# Editing a minibinder against a polyhydroxyalkanoic acid system protein

The starting design is a 79-residue helical minibinder that rests its second and third helices against a polyhydroxyalkanoic acid system family protein from Gammaproteobacteria.

Target: MPSIDIRHAHKKPLKEAKEKVTDVAKEIAKKFDLTYGWEGNVLHFERSGVNGKIALAKNEVHVTAELGFLLSMLKPAVESEIRKRLDQHFGTA

Starting design: DEDEFEEVSERERRAYTRIARYLIERLEREEENLSGEDRAVLEFAREFLEDGDLSPSELRRALRALIEVLRRAFRRASQ

Predicted starting complex, target first:
Amino acid sequence: MPSIDIRHAHKKPLKEAKEKVTDVAKEIAKKFDLTYGWEGNVLHFERSGVNGKIALAKNEVHVTAELGFLLSMLKPAVESEIRKRLDQHFGTA
Amino acid sequence: DEDEFEEVSERERRAYTRIARYLIERLEREEENLSGEDRAVLEFAREFLEDGDLSPSELRRALRALIEVLRRAFRRASQ
Repeated sequence: MPSIDIRHAHKKPLKEAKEKVTDVAKEIAKKFDLTYGWEGNVLHFERSGVNGKIALAKNEVHVTAELGFLLSMLKPAVESEIRKRLDQHFGTA
Repeated sequence: DEDEFEEVSERERRAYTRIARYLIERLEREEENLSGEDRAVLEFAREFLEDGDLSPSELRRALRALIEVLRRAFRRASQ
């Protein structure tokens, strides 16, 4: 069972949604030193202690991730940061 | 529902924030003794403290994680 499991609705065309997800990934990767890449409509991201993905569907962005043991103690803050970024790019539907 | 004292909570937040910043500064001097996962804890805690978004319970968890990272770094330094 993943440590992080967030679903966020969206109403954007797939191309625009992909651009927004890429922007979210760039911002988070810069701040937290992650690498990321697309495979179809799923963006994978990782660093030591973090492994996850953002699955893009027609009306939903689904973020799942596994956190290392000690980093999982910060899970609520990590979730809050992800929700904040998704709200910033998708929240006004 | 067991947390009843928000004024005490705010004083604790400031105190824990000062302690966490001190631990982060100390850990920056130990970077070569951090695993990649421990370094993630340091980096995430640093950014969350700068953003100011941590509740007192989240700060306590962050402090526990940072203290454990420090203990692991010192064990590695002594090997």

Binder helix 2 sets V41, F44 and F48 against a hydrophobic patch that includes target F32, L71 and V78, with salt bridges at the rim. Helix 3 lies along target L70, M73 and P76.

The structures and binding outcomes here come from a prediction model, with nothing measured in a lab. Each candidate is built on, and compared with, the template: the best design so far.

## E37A

Q: Binder E37, in helix 2, rests against the target loop at S48 and G49. What happens if it shrinks to alanine?

A: The predicted effect is strongly negative. Alanine only grazes target S48, which suggests that reaching this loop takes a longer side chain.

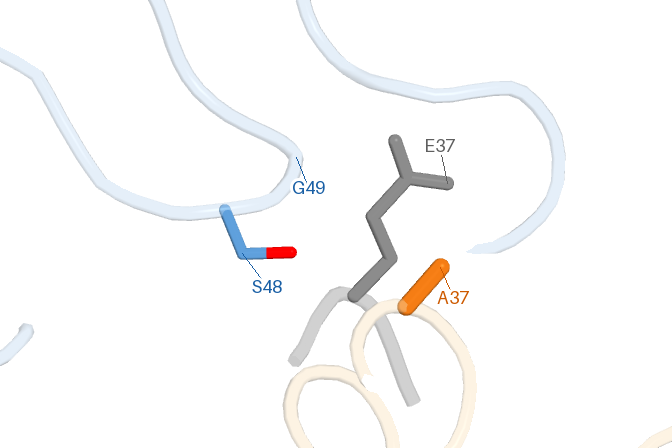
E37A beside target S48 and G49, with the old side chain gray, the new one orange and target residues blue. The close-ups each come from a single predicted structure, whose polar contacts are dashed; the text counts only contacts that most of the models share.

## A65L

Q: Binder A65, in helix 3, sits against target M73. How does leucine fare there?

A: Its predicted effect is strongly negative, and the model cannot place the binder with confidence. The gap may be too tight for leucine.

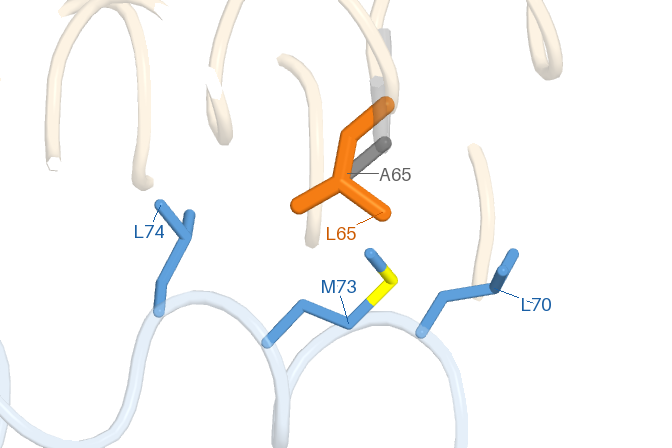
A65L with target L70, M73 and L74.

## R61M

Q: Binder R61, a turn earlier, also leans on target M73. What does methionine do?

A: The predicted effect is positive, and this candidate becomes the template. M61 keeps the contact, and an uncharged, flexible chain probably suits the target's methionine better. Elsewhere, binder D53 is no longer close to the like-charged target E81.

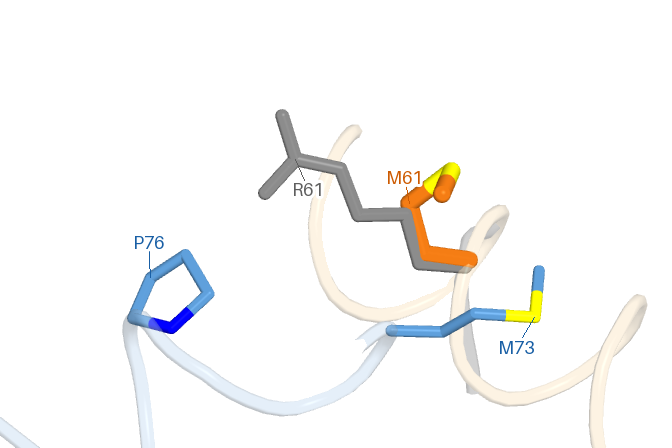
R61M with target M73 and P76.

## E43S

Q: Binder E43, in helix 2, forms a salt bridge with target R47 but lies near the negative target D33. What if it becomes serine?

A: The predicted effect is neutral, so the template stays. Serine hardly reaches target R47; losing an attraction and a repulsion together may even out.

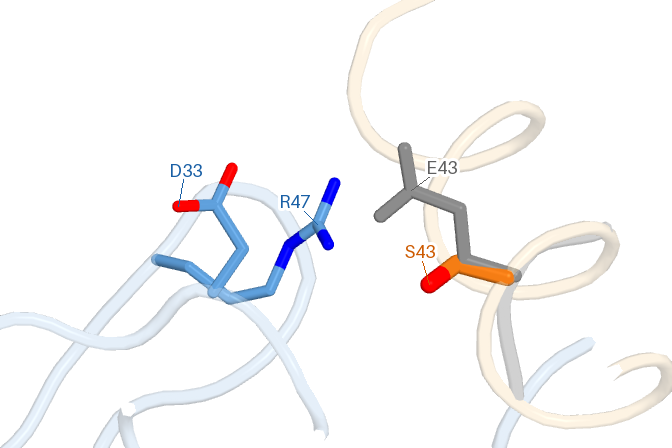
E43S with target D33 and R47.

## D38A+M61G

Q: Binder D38, in helix 2, brushes target L70, while M61 rests on target M73. What comes of trimming both?

A: Together they have a negative predicted effect. A38 still brushes target L70, G61 only skims target M73 and L74, and binder R64 leaves M73. Binder E37 gains hydrogen bonds to the target backbone. Thinner cover over M73 is a plausible cause, though the pair cannot settle that.

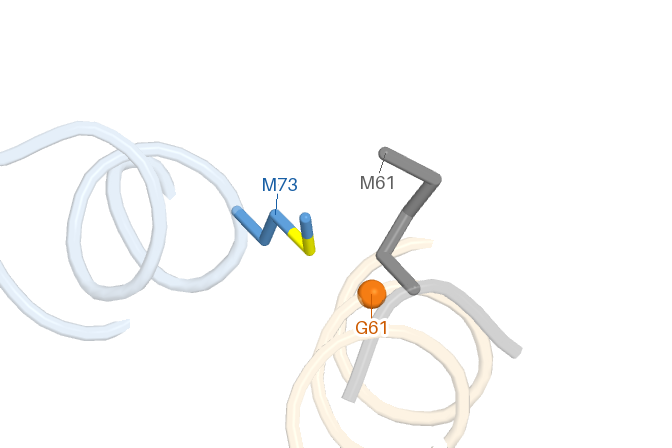
M61G with target M73.

## A40N

Q: Binder A40, in helix 2, lies against target R47. How does asparagine compare?

A: The predicted effect is strongly negative, even though N40 hydrogen-bonds to target R47 and the backbone of target S48. Binder E37 shifts from target G49 toward F69 and L70, so the larger residue may disturb how the helix sits.

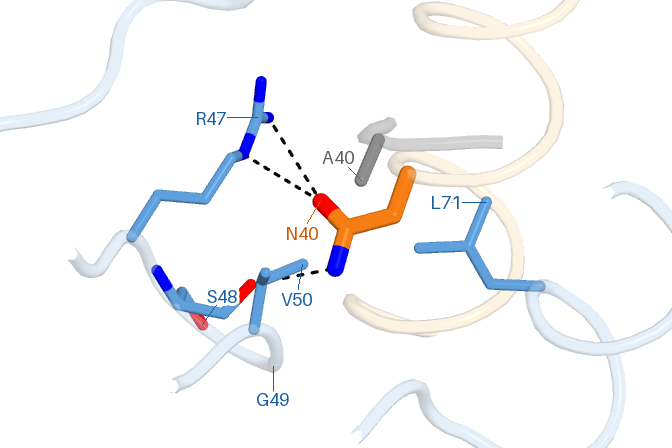
A40N with target R47, S48, G49, V50 and L71.

## R39L+D53G

Q: Binder R39, in helix 2, grazes target R47, and loop residue D53 forms a salt bridge with target K84. What do leucine and glycine change?

A: The predicted effect is neutral, and neither edit is kept. L39 remains peripheral and G53 has no lasting contact, suggesting that this salt bridge is dispensable.

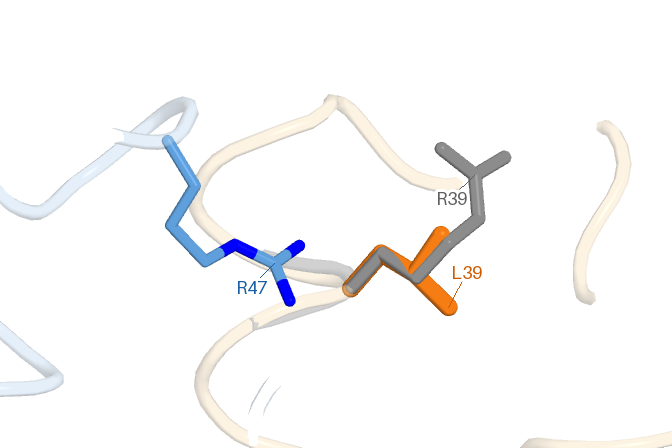
R39L with target R47.

## F44W

Q: Binder F44 nestles among target F32, L71 and V78. What about the larger ring of tryptophan?

A: Here the predicted effect is negative. W44 also reaches target V50 and L67 and hydrogen-bonds to the backbone of F32, while binder E47 loses touch with F32. The pocket may fit phenylalanine more comfortably, despite the added contacts.

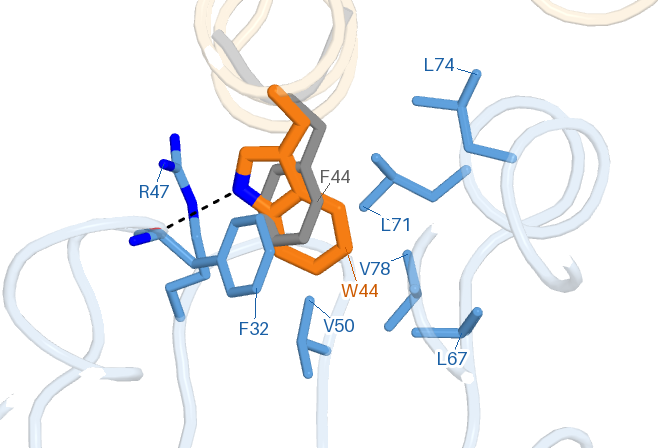
F44W with target F32, R47, V50, L67, L71, L74 and V78.

## E43D+A65L

Q: Binder E43 pairs with target R47 near D33, and A65 touches target M73. What if the first shortens while the second grows?

A: The pair's predicted effect is strongly negative. D43 keeps the salt bridge and L65 meets target L70, M73 and L74, but binder R64, E68 and R72 lose their contacts. Leucine probably props helix 3 away, consistent with its earlier result alone.

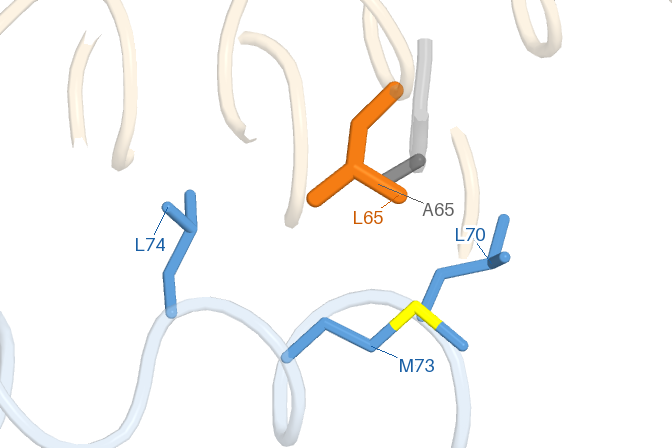
A65L with target L70, M73 and L74.

## R64K

Q: Binder R64, in helix 3, lies across target M73. Does lysine behave differently?

A: The predicted effect is neutral, and arginine stays. K64 makes the same contact, presumably through the hydrocarbon stem that both residues share.

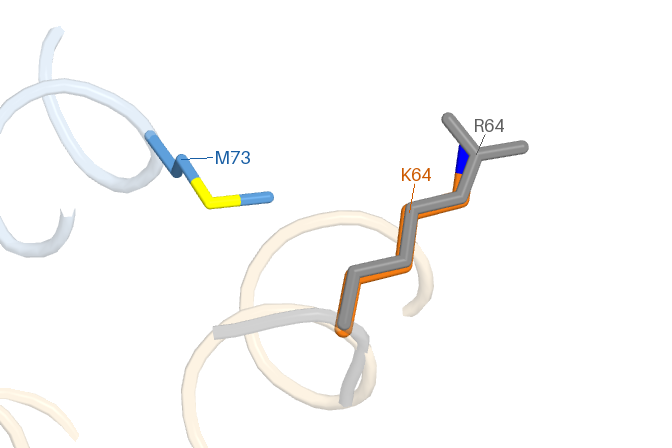
R64K with target M73.

## E47A

Q: Binder E47, in helix 2, sits against target K31 and F32. What follows from cutting it to alanine?

A: The template holds, as the predicted effect is neutral. A47 still touches both residues, so the acid group seems to add little.

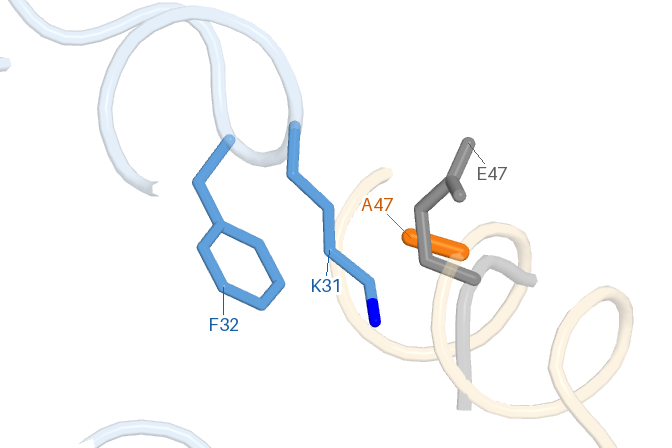
E47A with target K31 and F32.

## D38W

Q: Binder D38 makes only glancing contact with target L70. What does tryptophan do here?

A: The predicted effect is strongly negative, with no reliable placement of the binder. That leaves no contacts to explain the result, though crowding is possible.

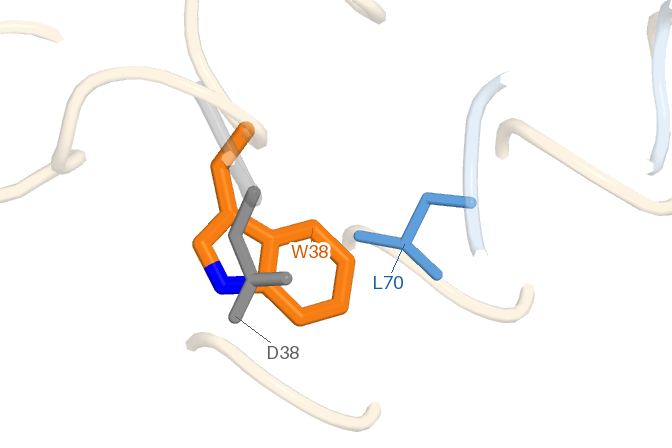
D38W with target L70.

## E47I+E58S

Q: Binder E47 meets target K31 and F32, and E58, in helix 3, meets target P76. How do isoleucine and serine fare?

A: Their predicted effect is positive, and both enter the template. I47 keeps both contacts, S58 barely reaches target P76, and binder F44 now touches target R47. Isoleucine plausibly suits the F32 ring and the K31 stem, but neither edit is tested alone, so the credit belongs to the pair.

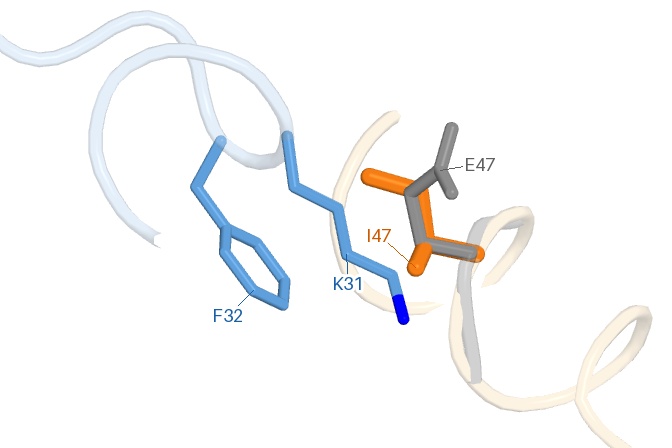
E47I with target K31 and F32.

## F44M+I47T

Q: Binder F44 contacts target F32, R47, V50, L71 and V78, while I47 covers target K31 and F32. What do methionine and threonine bring?

A: A negative predicted effect. M44 retains only target F32 and L71, T47 retains only target K31, and binder F48 loses target L74. The hydrophobic patch looks less well filled, and either edit could be responsible.

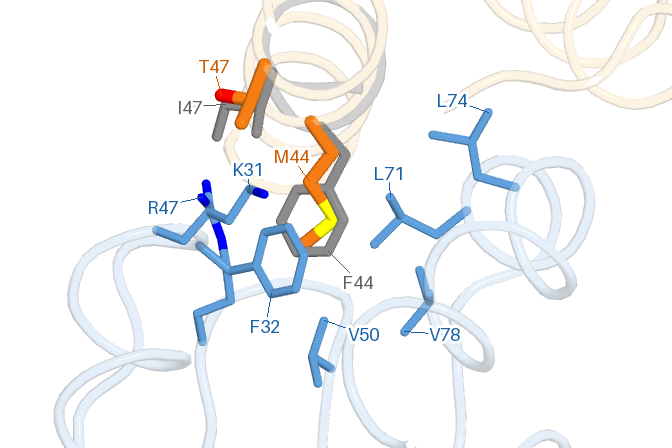
F44M+I47T with target K31, F32, R47, V50, L71, L74 and V78.

## E37D+F44S

Q: Binder E37 lies against target G49, with a backbone hydrogen bond to S48, and F44 occupies the hydrophobic pocket. What if both get smaller?

A: The predicted effect is strongly negative, and no dependable binding arrangement emerges. Serine likely leaves the pocket empty and aspartate may fall short of the loop, but their shares cannot be separated.

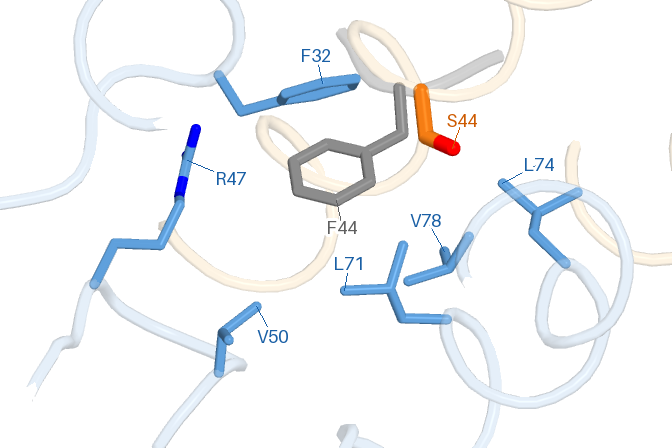
F44S laid onto the template's pose, with target F32, R47, V50, L71, L74 and V78.

## M61G

Q: Binder M61 rests on target M73. What does glycine do on its own?

A: Its predicted effect is negative. G61 scarcely touches target M73, although binder A65 picks up target L70. This supports a role for the methionine side chain, and glycine may also loosen the helix.

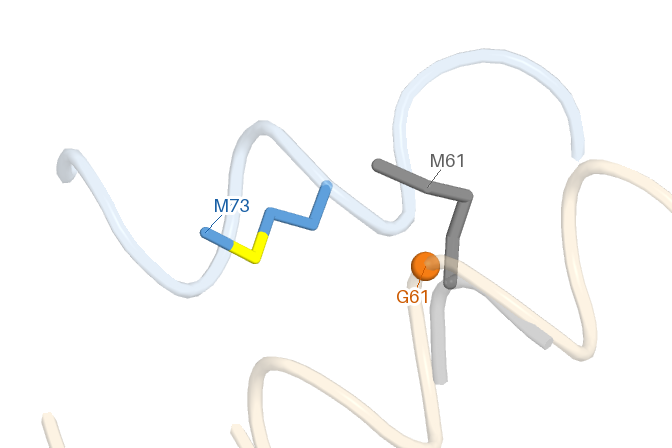
M61G with target M73.

## What this target wants

The best design carries E47I+E58S+R61M. It is predicted to bind better than the starting design, with a confidently modelled interface.

Final design: DEDEFEEVSERERRAYTRIARYLIERLEREEENLSGEDRAVLEFARIFLEDGDLSPSSLRMALRALIEVLRRAFRRASQ

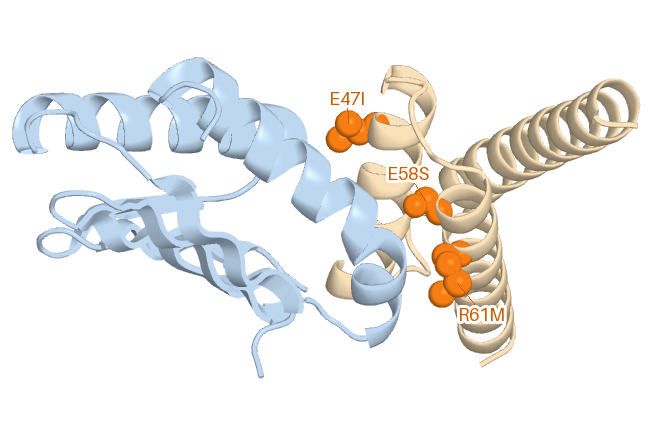
The final complex, with the target pale blue, the binder pale orange and side chains that differ from the start as orange spheres.

The predictions favor a hydrophobic center on binder helix 2. Phenylalanine at 44 fills the pocket around target F32, L71 and V78, flanked by binder V41 and F48, which are never edited. Isoleucine at 47 fits against target K31 and F32, at least when paired with serine at 58. Glutamate at 37 reaches the target's S48 and G49 loop.

On helix 3, they favor covering target M73 with methionine at 61, arginine or lysine at 64 and a small alanine at 65. The rim salt bridges from binder 43 and 53 appear optional.

The edits to avoid, by these predictions, add bulk at binder 38, 40 or 65, replace F44, or strip the side chain from 37 or 61. On this surface, a close fit seems to matter more than extra contacts or hydrogen bonds.